Engineer: The target is an integrase catalytic domain-containing protein from Vibrionales, possibly a single domain of it: MLRTIGVIFVSVMLNGCQTSPVESNWLADYRATVISSQLPQELGSVTLVDAKSKANIVTLIFVKKKTLDMDSLIEQVAVSFCDNTEIRLLLESGISYRIITLGKNKIVENLNVISLTQCPH

The starting binder is a nanobody: EVQLVESGGGLVQPGGSLRLSCAASGFTFSSSWMSWVRQAPGKGLEWIGRIRSSGSTYYNPSLKSLVTISRDNSKNTLYLQMNSLRAEDTATYYCARLQRSKGSSPWGILAGKFYWGQGTTVTVSS

Predicted structure:
């Protein structure tokens, strides 16, 4: 039902009562553009190098500096997402984050999804 | 109240050039990180590039050869120069100011937001 896209209250959350596009997937697109405006960004043992969107999924592409236990890192990342009030609201709005981690030679080494169901509470 | 007013849009022929302007007010422009974003009809948002307060630029790789972002802090104005325009560059172009998250988490980079202008429409057509 494409007409329900035009009534998503998220567009009202854009500041200043500015005219903005209203699309079914614009929230994820919007998040990806905001994140991209700050790249590249080192985040400890990984560097965030890209942010893309499709539908309600924001894909984050990291490059790791060394061999890492990615399962443990993803658990820590999920906790951080759930504990950040702004990110948690995005998860509650239906956004999912797809985490792609690249190793040497840009080979995909890990792929994980973080959604509201991953939050411990 | 943050205000961003884009201008300079219009009809342009393929292969042409156009410079868009964004007049900023209600914040300290010289210390702000600014971006250009566009939306083609029926399409999602596409990030074009950003310019930091230092003047350092970073561009969407697919657009890098076609666009230049600059700023004039004395006039509180952001610019987008576009060259070699194609029909697929038809879109509404938005000026955006980054508001970074106040949180102490290193992952706060994921939580920032934009203040948007109203947009200016560029149509590339014969």
């Amino acid at each position: 039902m494409l007409r329900t896209i035009g009534v998503i209250f998220v567009s009202v959350m854009l500041n200043g009562c500015q005219t903005s596009p209203v699309e079914s997937n614009w929230l994820a697109d919007y998040r990806a553009t905001v994140i991209s405006s700050q790249l590249p960004q080192e985040l400890g043992s990984v560097t965030l190098v890209d942010a893309k969107s499709k539908a309600n999924i924001v894909t984050l592409i990291f490059v790791k500096k060394k061999t890492l236990d990615m399962d443990s890192l993803i658990e820590q990342v999920a906790v951080s997402f759930c504990d950040n009030t702004e990110i948690r609201l995005l998860l509650e709005s239906g956004i999912s984050y797809r985490i792609i981690t690249l190793g040497k030679n840009k080979i995909v080494e890990n792929l994980n999804v973080i959604s509201l169901t991953q939050c411990p509470h | 109240e943050v205000q961003l007013v884009e201008s300079g849009g219009g009809l342009v022929q393929p292969g042409g050039s156009l410079r868009l302007s964004c007049a900023a007010s209600g914040f300290t422009f010289s210390s702000s990180w600014m971006s250009w974003v566009r939306q083609a009809p029926g399409k999602g948002l596409e990030w074009i590039g950003r310019i930091r307060s230092s003047g350092s630029t970073y561009y969407n790789p697919s657009l890098k050869s076609l666009v230049t972002i600059s700023r004039d802090n004395s006039k509180n104005t952001l610019y987008l120069q576009m060259n070699s325009l194609r029909a697929e560059d038809t879109a509404t172009y938005y000026c955006a100011r980054l508001q970074r998250s106040k949180g102490s988490s290193p992952w706060g980079i994921l939580a920032g937001k934009f203040y948007w202008g109203q947009g200016t429409t560029v149509t590339v057509s014969s």

How does it sit?

Analyst: Every structure and binding effect here is predicted, not measured. Numbering runs sequentially along each chain, without an antibody scheme. The nanobody's framework and CDRs lie along the target helix spanning Asp29 to Gln38. In CDR3, Trp107 and Leu110 reach hydrophobic target residues including Ile35, Phe62 and Phe81.

Engineer: Binder Phe114, in CDR3, touches target Tyr30, Thr33, Val34 and Ser37. What does p.Phe114Leu do to binding?

Analyst: It strengthens predicted binding and becomes the reference, the best design so far, on which trials build. Leucine keeps target Thr33, Val34 and a backbone hydrogen bond to Tyr30. Its smaller size may free target Ser37, which now hydrogen-bonds with binder Ser35 and Trp47.

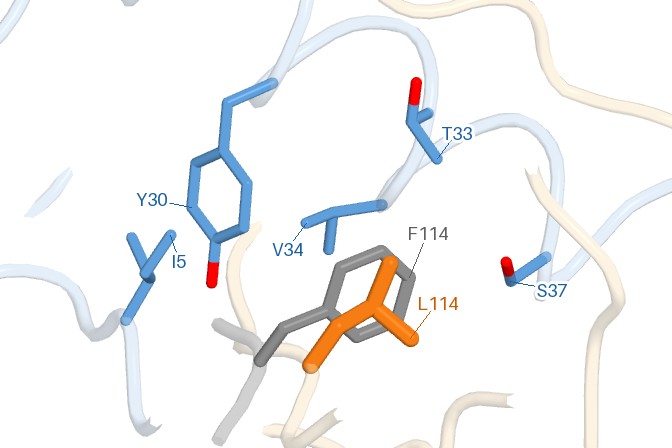
The p.Phe114Leu site, with the old side chain gray, the new one orange, and target residues including Tyr30, Thr33, Val34 and Ser37 blue. Here and below, any dashes link polar atoms that lie close in one sampled model; the discussion ignores those that don't recur across predictions.

Engineer: That gives binder Ser35, in CDR1, a bond to target Ser37. Is binding preserved, improved, or reduced following p.Ser35Asn?

Analyst: Reduced, in the prediction. Asparagine touches target Ser37 without bonding to it, and binder Trp47 loses its bond too. The longer side chain probably fits poorly.

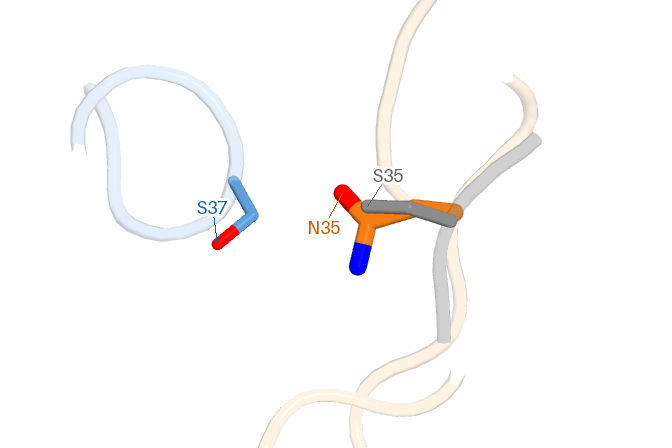
The p.Ser35Asn site with target Ser37.

Engineer: In CDR1, Trp33 grazes target Ser37 and Gln38. In CDR2, Tyr58 rests against target Leu39 and Pro40 and hydrogen-bonds to the Val49 backbone. True or false: p.Trp33Leu + p.Tyr58Asn would boost affinity.

Analyst: False; predicted affinity falls sharply. The variant cannot be placed reliably, so its contacts are unknown. Losing aromatic surface may matter, but neither substitution can be blamed alone.

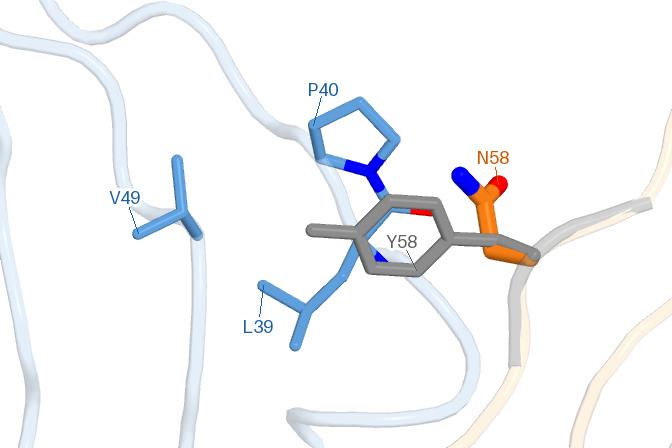
The p.Tyr58Asn site, overlaid on the reference pose, with target Leu39, Pro40 and Val49.

Engineer: In CDR3, Gly108 brushes target Asn84, while Ile109 contacts target Gln41 and Leu43 and bonds to Gln38 through its own backbone. What does p.Gly108Asn + p.Ile109Thr do?

Analyst: Nothing notable; modelled binding holds steady, and the reference stays. The asparagine hydrogen-bonds to target Asn84 and the threonine to target Gln41, perhaps just offsetting the lost isoleucine packing.

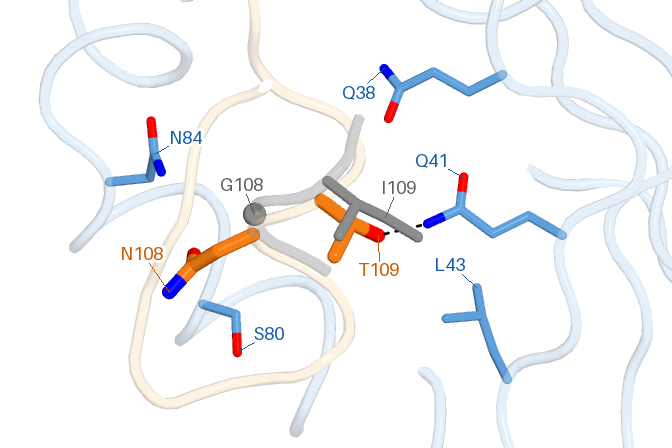
The p.Gly108Asn + p.Ile109Thr sites with target Gln38, Gln41, Leu43 and Asn84.

Engineer: Arg50, in CDR2, lies against target Ser37 and hydrogen-bonds to the Leu39 backbone. Is binding preserved, improved, or reduced following p.Arg50Gln?

Analyst: Greatly reduced, as computed. The shorter glutamine bonds to the backbone of target Ser37 instead, and binder Ser35 and Trp47 lose their bonds to that serine. Arginine's reach seems important.

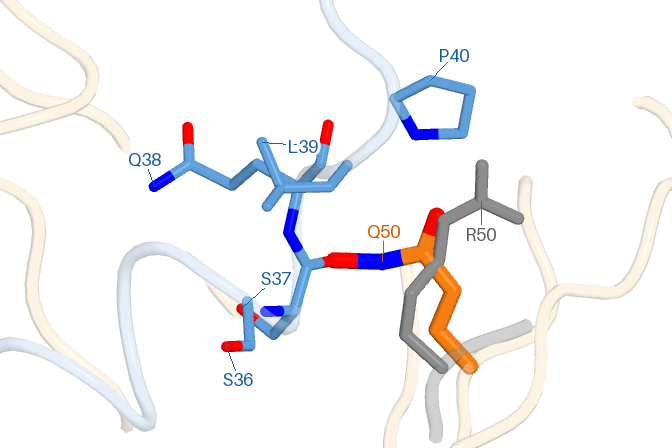
The p.Arg50Gln site with target Ser37 and Leu39.

Engineer: Ser54, in CDR2, has no stable target contact, and binder Ile109 touches target Gln41 and Leu43. True or false: p.Ser54Asp + p.Ile109Phe would boost affinity.

Analyst: True, predicted affinity rises, and both enter the reference. Phenylalanine keeps those contacts and adds packing against target Ile35, Gln38 and Leu48, while aspartate finds no steady partner. The ring plausibly fills a largely hydrophobic patch better, though this trial cannot separate the two substitutions.

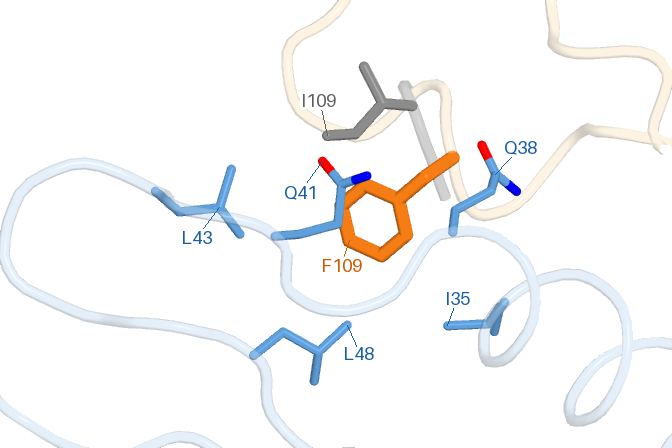
The p.Ile109Phe site with target Ile35, Gln38, Gln41, Leu43 and Leu48.

Engineer: Binder Phe109 now covers that patch, and binder Leu114 touches target Thr33 and Val34. What does p.Phe109Pro + p.Leu114Phe do?

Analyst: It weakens predicted binding severely. Proline keeps the backbone bond to target Gln38 but packs only against Gln41. Binder Phe114 returns to target Ser37, and binder Ser35 loses its bond there. Both changes could contribute.

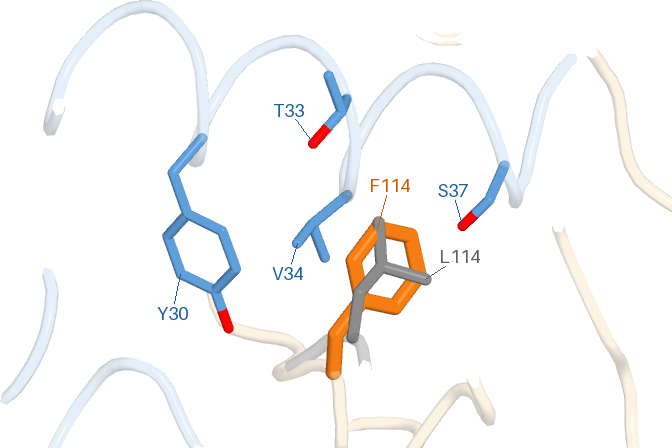
The p.Leu114Phe site with target Tyr30, Thr33, Val34 and Ser37.

Engineer: Ser105, in CDR3, only skims target Asn84. Is binding preserved, improved, or reduced following p.Ser105Asn?

Analyst: Preserved, in the model, so the reference stands. Asparagine hydrogen-bonds to the backbone of target Ser80, while binder Phe109 loses packing against target Gln38. The two may cancel.

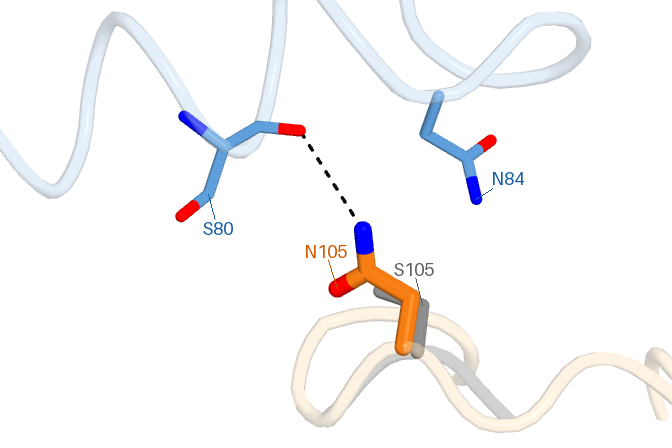
The p.Ser105Asn site with target Ser80 and Asn84.

Engineer: Back to binder Ser35 and its bond to target Ser37. True or false: p.Ser35Gly would boost affinity.

Analyst: False; computed affinity drops. Glycine makes no lasting target contact. Since a larger and a smaller replacement both lose the bond and fare worse, the serine hydroxyl is probably what counts.

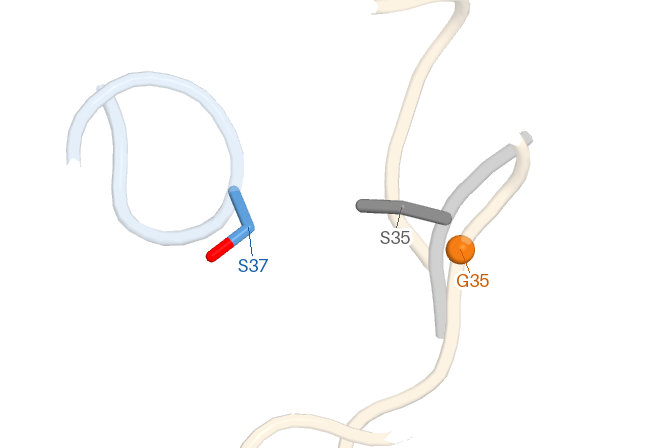
The p.Ser35Gly site with target Ser37.

Engineer: Binder Arg50 still spans target Ser37 and the Leu39 backbone. What does p.Arg50Ile do?

Analyst: It greatly weakens modelled binding. Isoleucine still touches target Ser37, but its hydrocarbon side chain cannot hydrogen-bond to Leu39. Packing alone appears insufficient here.

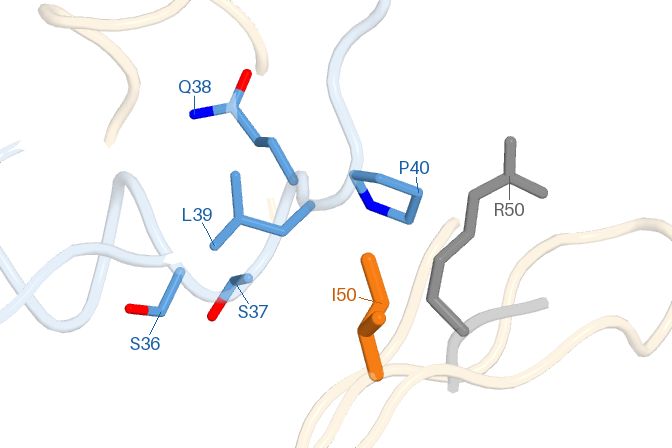
The p.Arg50Ile site with target Ser37 and Leu39.

Engineer: Gly112, in CDR3, bonds through its backbone to target Arg31. Is binding preserved, improved, or reduced following p.Gly112Glu?

Analyst: Predicted binding is sharply reduced. The backbone bond survives and glutamate meets target Gln38, but binder Ser35 loses its bond to target Ser37. A large charged side chain may crowd the helix and shift the fit.

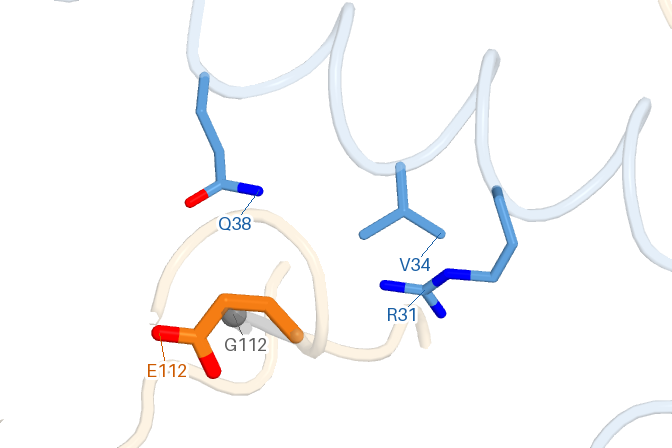
The p.Gly112Glu site with target Arg31, Val34 and Gln38.

Engineer: In CDR3, Ala111 touches target Glu86, while Leu114 sits against target Thr33 and Val34. True or false: p.Ala111Leu + p.Leu114Phe would boost affinity.

Analyst: False; expected affinity stays level, and neither is kept. Binder Leu111 adds target Ile87 and a backbone bond to Arg31. Binder Phe114 regains packing against target Tyr30 and Ser37, but binder Trp107 loses target Leu43 and Phe62. Since leucine alone is favored at 114, the substitution at 111 may be compensating.

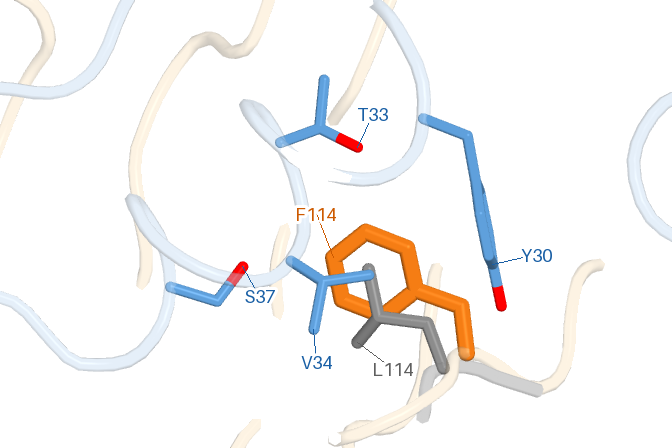
The p.Leu114Phe site with target Tyr30, Thr33, Val34 and Ser37.

Engineer: Gly103, in CDR3, has no steady target partner. What does p.Gly103Ser do?

Analyst: It strengthens predicted binding and joins the reference. Serine hydrogen-bonds to target Asn84, and binder Trp33 settles against target Gln38. The new bond probably helps anchor the loop, and replacing glycine may also limit its flexibility.

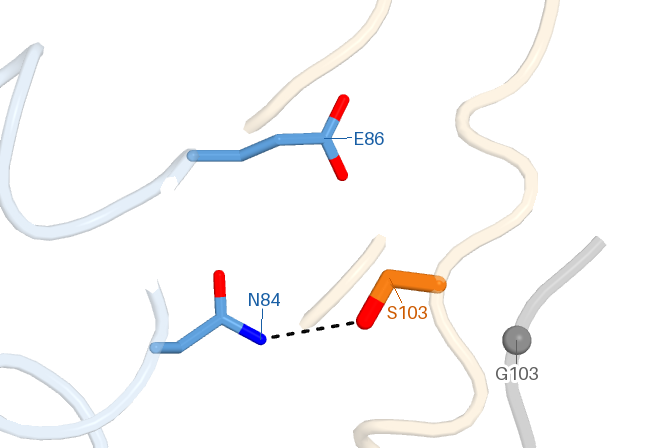
The p.Gly103Ser site with target Asn84 and Glu86.

Engineer: Binder Ser105 now grazes target Asn84 and Ile87. Is binding preserved, improved, or reduced following p.Ser105Asn on this reference?

Analyst: Again predicted to be preserved, and again not kept. Asparagine bonds to the target's Ser80 backbone and touches Asn84, while binder Trp33 loses target Gln38. An added hydrogen bond may gain little when it replaces bonds to water.

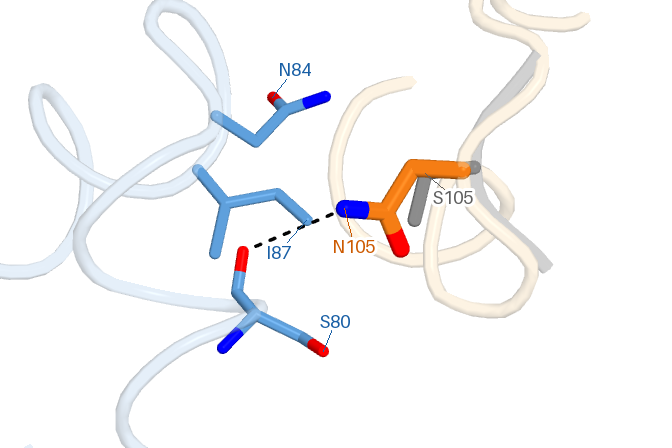
The p.Ser105Asn site with target Ser80, Asn84 and Ile87.

Engineer: Binder Ala111 still rests on target Glu86. True or false: p.Ala111His would boost affinity.

Analyst: False; modelled affinity goes down. Histidine contacts target Asn84 and Ile87 instead, and binder Ser101 and Ser103 lose their bonds to target Glu86 and Asn84. The ring probably disturbs those polar anchors. Size alone seems a weaker explanation, since leucine is tolerated in its paired trial.

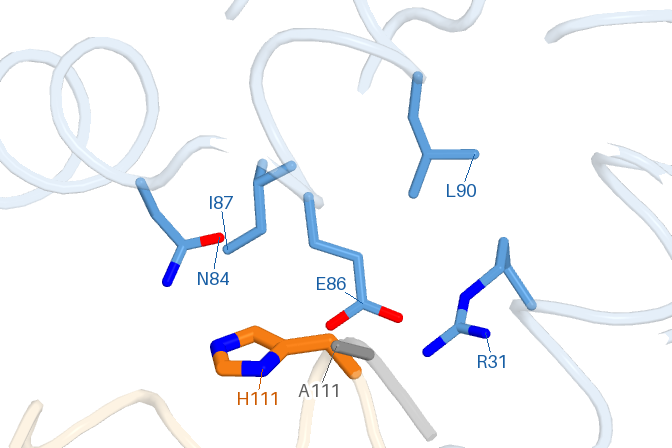
The p.Ala111His site with target Asn84, Glu86 and Ile87.

Engineer: With binder Arg50 against target Ser37 and bonded to Leu39, what does p.Arg50Thr do?

Analyst: It weakens computed binding. Threonine touches target Ser37 and bonds to its backbone, but misses Leu39. Binder Arg52 gains bonds to the target backbone from Gln38 to Pro40, which may explain why the loss is milder than with glutamine or isoleucine.

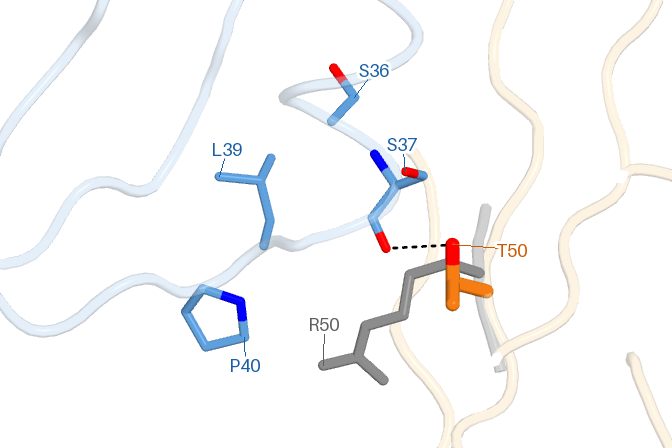
The p.Arg50Thr site with target Ser37, Leu39 and Pro40.

Engineer: Binder Gly112 has just its backbone bond to target Arg31. Is binding preserved, improved, or reduced following p.Gly112Ala?

Analyst: Reduced, by prediction. The bond remains, but binder Leu110 loses target Tyr97 and binder Trp116 loses target Ile5. Together with the glutamate result, this suggests tight space or a backbone shape that suits glycine.

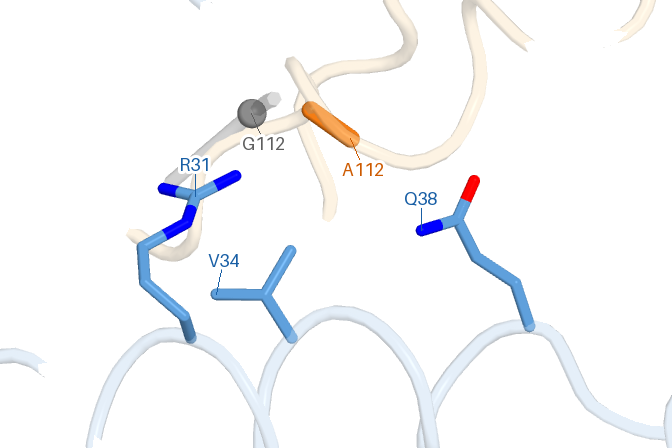
The p.Gly112Ala site with target Arg31, Val34 and Gln38.

Engineer: Lys113, in CDR3, lightly brushes target Tyr30 and Val34. True or false: p.Lys113Tyr would boost affinity.

Analyst: False; predicted affinity stays level, and the reference is unchanged. Tyrosine makes the same glancing contacts, while binder Trp116 loses target Ile5. Position 113 seems peripheral.

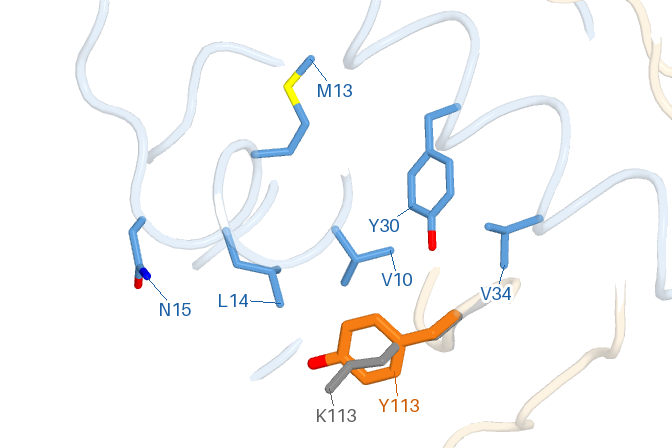
The p.Lys113Tyr site with target residues including Tyr30 and Val34.

Engineer: Which design is best overall?

Analyst: The one carrying p.Ser54Asp + p.Gly103Ser + p.Ile109Phe + p.Phe114Leu. Its interface is confidently modelled, and its predicted binding is far better than the starting design's.

Its sequence is: EVQLVESGGGLVQPGGSLRLSCAASGFTFSSSWMSWVRQAPGKGLEWIGRIRSDGSTYYNPSLKSLVTISRDNSKNTLYLQMNSLRAEDTATYYCARLQRSKSSSPWGFLAGKLYWGQGTTVTVSS

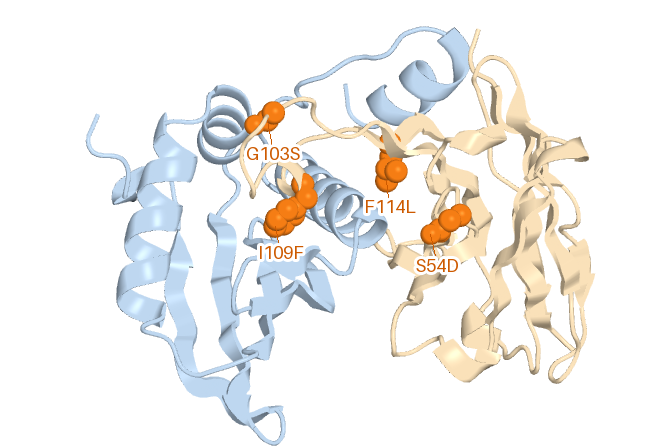
The whole final complex, with the target pale blue, the binder pale orange, and side chains that differ from the start as orange spheres.

Engineer: What does this target want from a binder?

Analyst: Along the target helix and just past it, the predictions favor precise fit: binder Ser35 bonding to target Ser37, the long binder Arg50 reaching the target's Leu39 backbone, glycine at binder position 112, and leucine over phenylalanine at 114.

On the hydrophobic surface, they favor an aromatic ring at binder position 109, although its gain is seen only alongside p.Ser54Asp. Binder Trp107 and Leu110 pack extensively there but are never varied. Facing target Asn84 and Glu86, the favored design has small side chains, with binder Ser101 and Ser103 supplying hydrogen bonds and Ala111 leaving them room.

The predictions argue against shortening binder Arg50, removing the Ser35 hydroxyl, adding a side chain at 112, placing histidine at 111, or replacing Trp33 and Tyr58 together with smaller residues. Extra contacts alone are not enough, as the new bonds at binder positions 105 and 108 come with no clear predicted gain.